User: The target is a LysR-family transcriptional regulatory protein from Actinomycetes, possibly just one domain: MERHEVEALLTLAEELHFGRTARRLHVTPGRVSQTIRHLERRVGVPLFERTSRHVALTPVGKQLVDDVRPAYVQLQAGLARAIEAGRGHDGELTVGFVGAAAAGMVVDAEKQFRDLYPGCTVRLKEMHLGDAPQRLRDSEIDVMLGCFPIADSDLVTGPVLLTEQWLLAAPVGHRLARRSGVRVADLAGEVFLQAPCGLSFDGTRQGPGAETFQEILTLVSAGKGIFAVGAHTARFHDRPDIAYVPILDAPVLEWGPVWRASNANARVRGFVDALTGVTPR
The starting design is a 94-residue minibinder: GDRFVRRFLRLAQLFLRLLLLLKRSGHLRLARRYARYYRQYSRRFYRVRRASARNGKNRSGRSYYYRKYRFYLRQMDYFFNDAYSDYRFLRRSS

Computed backbone of the complex, before any changes:
Amino acid sequence: MERHEVEALLTLAEELHFGRTARRLHVTPGRVSQTIRHLERRVGVPLFERTSRHVALTPVGKQLVDDVRPAYVQLQAGLARAIEAGRGHDGELTVGFVGAAAAGMVVDAEKQFRDLYPGCTVRLKEMHLGDAPQRLRDSEIDVMLGCFPIADSDLVTGPVLLTEQWLLAAPVGHRLARRSGVRVADLAGEVFLQAPCGLSFDGTRQGPGAETFQEILTLVSAGKGIFAVGAHTARFHDRPDIAYVPILDAPVLEWGPVWRASNANARVRGFVDALTGVTPR
Amino acid sequence: GDRFVRRFLRLAQLFLRLLLLLKRSGHLRLARRYARYYRQYSRRFYRVRRASARNGKNRSGRSYYYRKYRFYLRQMDYFFNDAYSDYRFLRRSS
């Protein structure tokens, strides 16, 4: 199996969309389709089911993906380690983050990292919601802080650095705003803002979309919908027109470092080690 | 479910043996690094297992716990192989 066939198989299995797969791989959708058809001919059976509106893995396709993905991740990681072995910790490291709490941790970790590895220039880059996976793939950033779990199979996470409760962000006049806590069932019928990496709940109505965290808070203030945020938001974004109400039965929100498996080098590992030594603000 | 649990337990056993090999070989810094990953993901896996056994009947909860199982298994597998690669490299270098 050629490298480009593996990448097409694994990426299409994640995206389940030829257009998005083609964008990630920097090829045309027709090229992706041709590559998959060639692989299916070699296997002798379909790996994907497809209609004009639907792409899904077949049982054989799922088994092949489950067998191939771990091996490909390890091959890329091994090559990356070999390439970087001659460089050690010298060079550049770009660290992505979203939000004030993440920024504080990244700044503190950079100080510790710089003391240990003065030959590495660290760049800090604030990210938009939803940008981070592609920026890791394009090497625009080397590591970021993100929420777990991460579905993307080409991304790797380090230890959980921060665990927090989910809060409902609602306008202060909202019927739920004065409660000491809410349950997920209390959210049924409410208008929920849409964001690329937001938590969603069954029974809510779809509200406006947002690209940035500040846009989310602005839309909440304007009464356009409610949203679930991490508990740190109340400390760093205490706005008089927004109420933050604990969601008592939502799963715990976990944060930590994320990087691409193919970019697992000494600088990334050293920075992740530094992150484990700082205290969340 | 049961398939993820069995696979995780076997991987955890292999990983623990590898950590002991790193320690006995004098590679204490690497052993501490990988022990951190081992402990974190083992703790998280078993915590999710207990929560799933009590609360996994809820429709939204079941999907969440399944994603967590797959996530922790994938992470353990990655770091086990990462540690094994480092061990093999260091063995050849000593």
How does it sit on the target?

Model: It has no reliably predicted placement. All structures and binding outcomes here are computed, not measured.

User: Could changing the binder's K to M at position 68 and R to D at position 88 weaken the interaction?

Model: Unlikely; the prediction is that it strengthens. The binder now settles into place, with M68 in helix 3 against target P149, while D88 makes no lasting contact. An uncharged side chain plausibly suits the proline ring, though neither change is tested alone. This candidate becomes the incumbent, the best so far and the base for further changes.

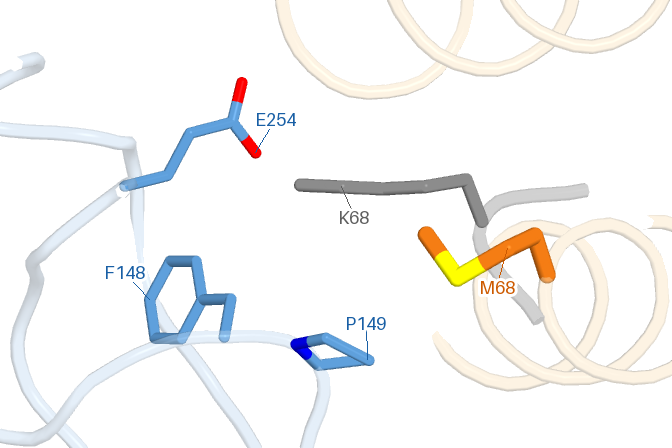
K to M at position 68 near target F148, P149 and E254, with the old side chain gray, the new one orange and target residues blue. Each close-up shows one of several predicted models, with close polar atoms joined by dashes; the text counts only contacts that most of the models share.

User: Does Q to L at position 40 outperform the incumbent?

Model: No, it is predicted to underperform. Q40, in helix 2, rests on target P159 and hydrogen-bonds to the backbone of V160. Leucine cannot make that bond, which may be why the placement becomes uncertain.

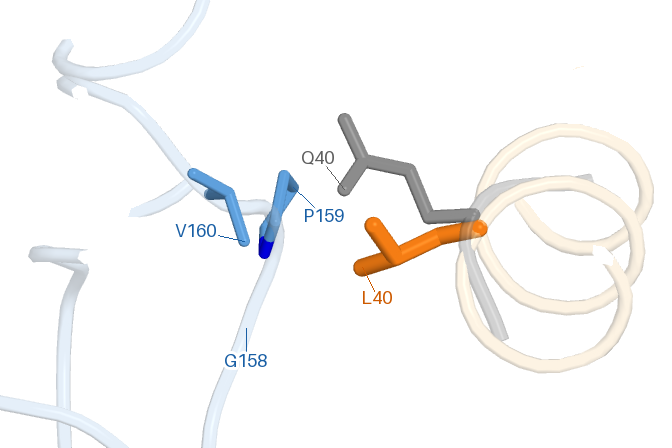
Q to L at position 40, beside target G158, P159 and V160.

User: Assess whether Q to R at position 13 damages binding.

Model: It doesn't; modelled binding is about level. Neither residue engages the target from this spot in helix 1. Elsewhere, binder R74 gains a hydrogen bond to target D152's backbone, without evident benefit. The incumbent stays.

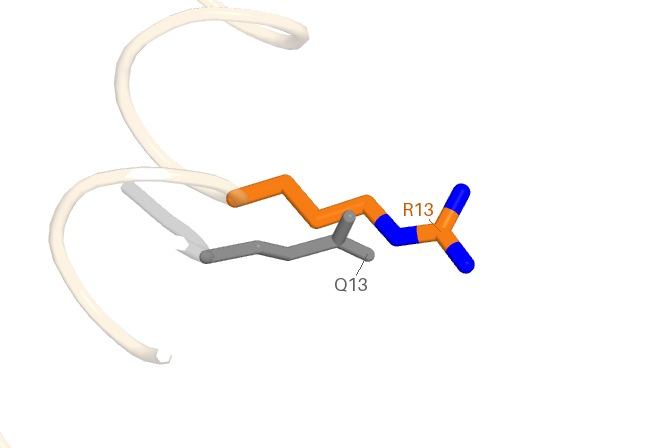
Q to R at position 13, with no target residue close enough to draw.

User: True or false: with M to L at position 68 and F to I at position 79, binding falls below the incumbent's.

Model: True, it is expected to bind less well. In the incumbent, M68 meets target P149 and F79 lies against target V156, T157 and W259. The candidate has no dependable pose. Both replacements remain hydrophobic, so shape may matter, but either could be responsible.

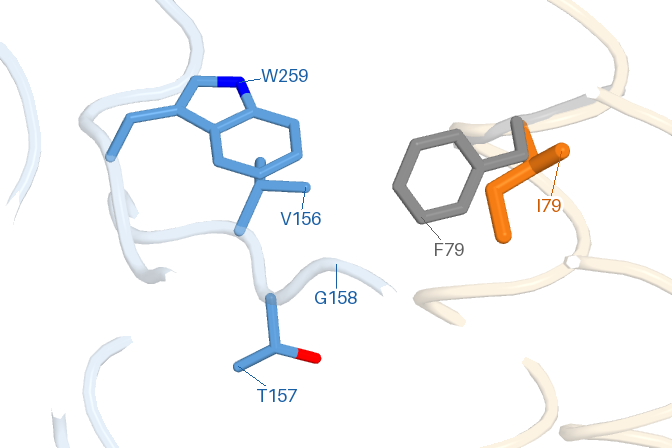
F to I at position 79 near target V156, T157, G158 and W259, with the candidate laid onto the earlier pose.

User: Do G to L at position 61 and N to R at position 81 make a tighter or looser binder?

Model: Tighter, by prediction. Where glycine made no stable contact, L61 grazes target V184, D249, A250 and P251. Binder R81 gives up asparagine's hydrogen bond to target Q74 and only brushes Q74 and P70. Meanwhile, binder Y64 settles onto target P149 and L199, and binder S60 bonds to target D202's backbone. Leucine may steady this part of helix 3, as it favors helices more than glycine does. Both changes carry forward.

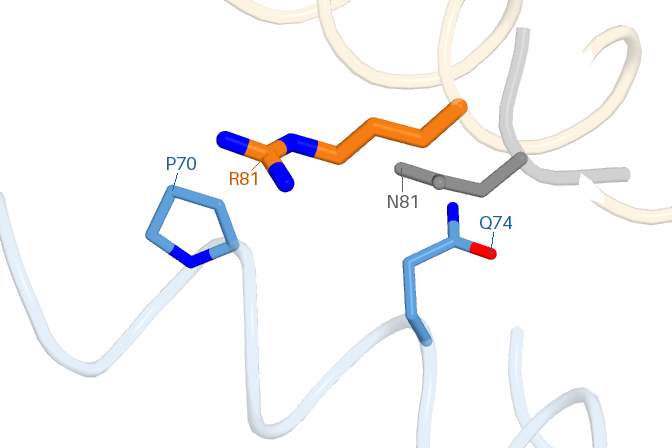
N to R at position 81, near target P70 and Q74.

User: Could R to F at position 44 and Y to F at position 64 weaken the interaction?

Model: Yes, the computed loss is large. F44 still touches target V160 and E254 but cannot keep arginine's salt bridge to E254. Y64 lay against target P149, L199 and P251, whereas F64 has no lasting contact. The missing charge, the missing hydroxyl or both could matter.

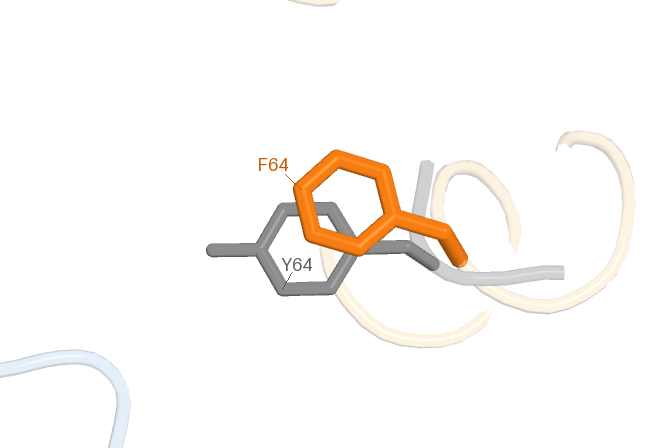
Y to F at position 64, with the old binder laid onto the new pose and no target residue close enough to draw.

User: Does the candidate with R to E at position 67 and F to W at position 71 beat the incumbent?

Model: No, its predicted binding is far worse. R67 skimmed target P149, and E67 loses that touch. W71 keeps phenylalanine's contacts with target P149 and T157 but loses F148 and I150. The larger ring may fit poorly, though the charge reversal could contribute.

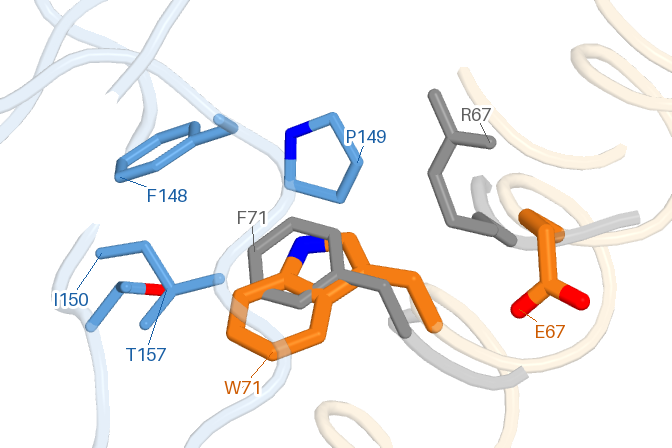
F to W at position 71 and R to E at position 67, near target F148, P149, I150 and T157.

User: Assess whether Q to K at position 75 and F to L at position 79 damage binding.

Model: They do; modelled binding suffers badly, and the pose becomes unreliable. Q75 hydrogen-bonded to both the backbone and side chain of target T157. Its amide can donate and accept such bonds, while lysine only donates. Leucine also removes the aromatic ring beside target W259, so either loss may count.

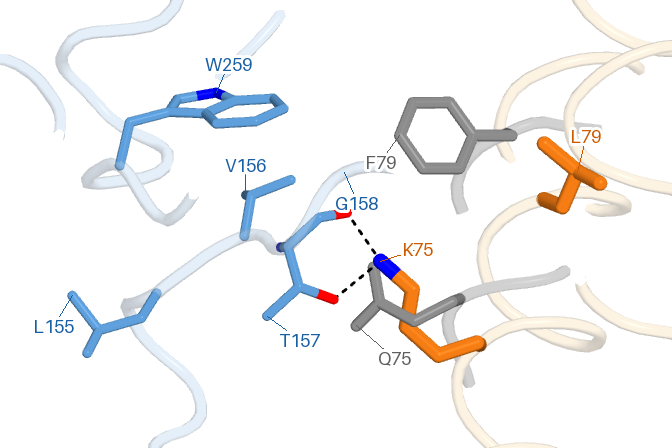
Q to K at position 75 and F to L at position 79, near target L155, V156, T157, G158 and W259.

User: True or false: L to F at position 61 with D to L at position 86 binds less well than the incumbent.

Model: True, according to the prediction. F61 presses more fully on the target patch that leucine grazed, but L86 forfeits aspartate's salt bridge to target R269. The bridge from binder D82 to target R81 also disappears. Extra packing apparently does not make up for the lost charge pairs.

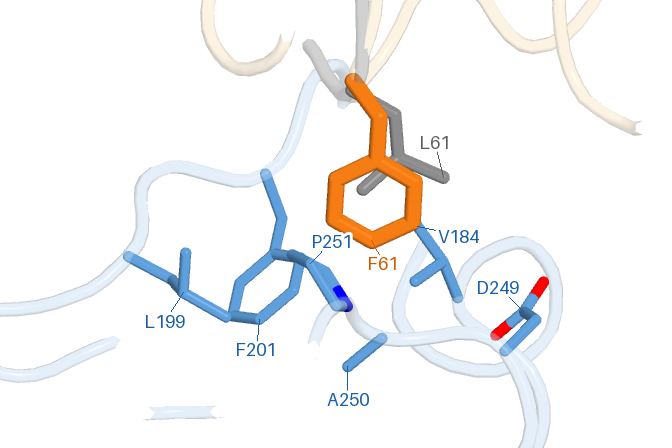
L to F at position 61, near target V184, L199, F201, D249, A250 and P251.

User: Is the candidate with R to V at position 33 and Y to M at position 37 tighter or looser?

Model: Looser, in the model. R33 formed a salt bridge with target D273, despite the like charge of target R269 nearby, and Y37 lay on target G158 and P159. Neither replacement holds a contact, which probably loosens helix 2. The incumbent remains.

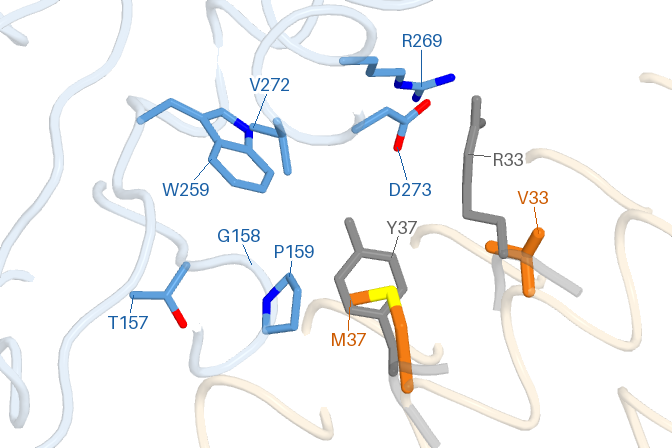
Y to M at position 37 and R to V at position 33, near target T157, G158, P159, W259, R269, V272 and D273.

User: Could F to H at position 71 weaken the interaction?

Model: Unlikely; it is predicted to strengthen it. H71 preserves the packing on target F148, P149, I150 and T157, and adds hydrogen bonds to T157 and the I150 backbone. A compact ring with polar nitrogens seems to suit this site better than phenylalanine or the bulkier tryptophan. This is the new incumbent.

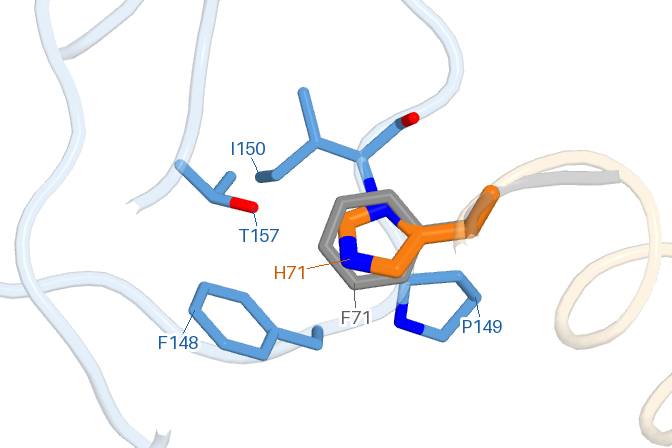
F to H at position 71 near target F148, P149, I150 and T157, with the old binder laid onto the new pose.

User: Does L to H at position 21 with S to A at position 25 outperform it?

Model: No, they are expected to perform alike. The pose shifts, but these helix 1 positions have no persistent target contact before or after. Neither change is kept.

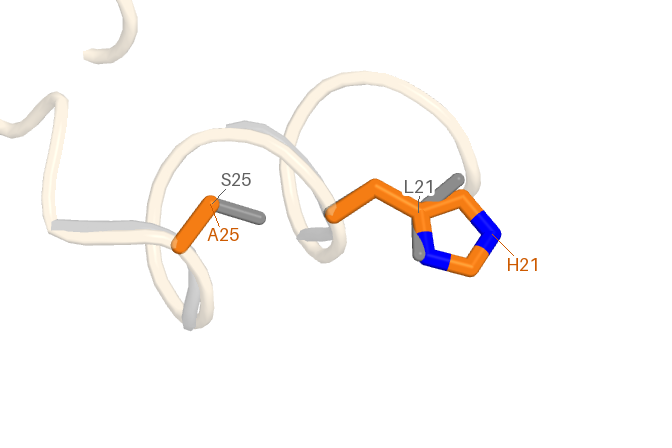
S to A at position 25 and L to H at position 21, with the old binder laid onto the new pose and no target residue close enough to draw.

User: Assess whether M to I at position 68 and F to S at position 89 damage binding.

Model: They do; computed binding suffers. I68 still sits on target P149, and position 89 engages the target in neither form, so those contacts don't explain the drop. Elsewhere, binder R59 loses its salt bridge to target D202, which may contribute.

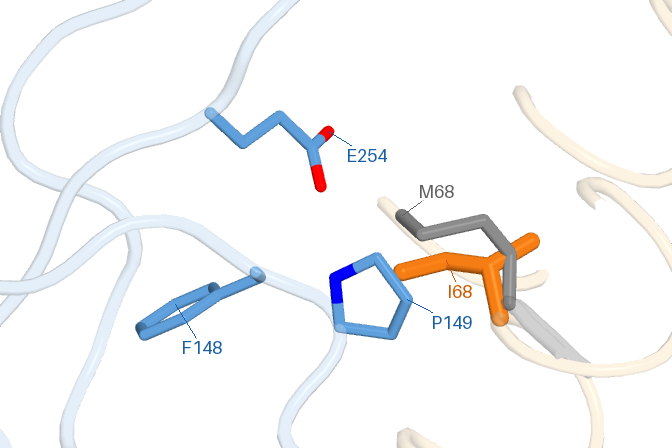
M to I at position 68, near target F148, P149 and E254.

User: True or false: Y to F at position 41 with Y to R at position 72 binds less well than the incumbent.

Model: False; it is predicted to bind better. As the pose shifts, F41 trades tyrosine's hydrogen bonds to target T157 and G158 for packing on G158 and P159. R72 replaces a hydrogen bond to target E254 with a salt bridge, and binder Y37 gains a hydrogen bond to target D273. The new charge pair may help, though its effect isn't isolated. Both changes are kept.

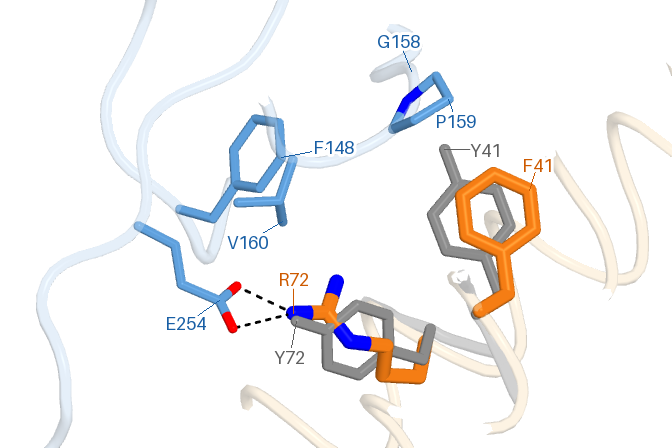
Y to F at position 41 and Y to R at position 72 near target F148, G158, P159, V160 and E254, with the old binder laid onto the new pose.

User: Which design is best overall?

Model: That candidate, with a confidently modelled interface and far better predicted binding than the start. It carries F41, L61, M68, H71, R72, R81 and D88: GDRFVRRFLRLAQLFLRLLLLLKRSGHLRLARRYARYYRQFSRRFYRVRRASARNGKNRSLRSYYYRMYRHRLRQMDYFFRDAYSDYDFLRRSS

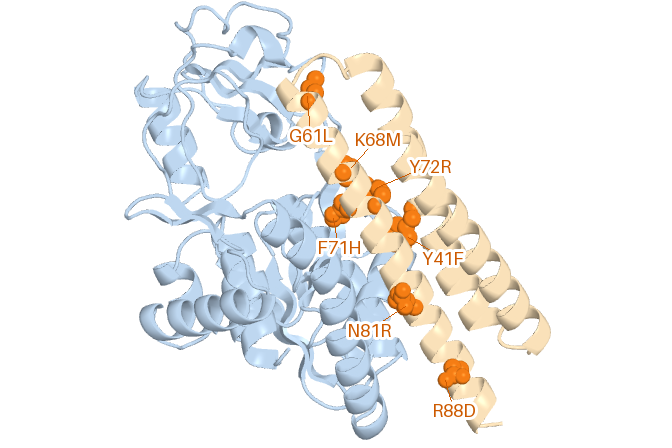
The whole final complex, with the target pale blue, the binder pale orange and side chains that differ from the start as orange spheres.

User: What does this target want from a binder?

Model: The predictions favor helices 2 and 3 lying along target residues 148 to 160. That stretch takes packing from binder Y37, F41, Y64, M68 and F79, and hydrogen bonds from the amides of Q40 and Q75 and the small polar ring of H71. Binder L61 adds a hydrophobic touch at target V184.

Around this core, they favor complementary charges: binder R33 facing target D273, R44 and R72 facing E254, R59 facing D202, and binder D82 and D86 facing target R81 and R269.

They disfavor leucine at binder position 40 and, less certainly because those changes come in pairs, tryptophan at 71, branched side chains at 68 or 79, removing the hydroxyl at 64, and replacing salt-bridging residues with hydrophobic ones. The changes tried in helix 1 make little difference.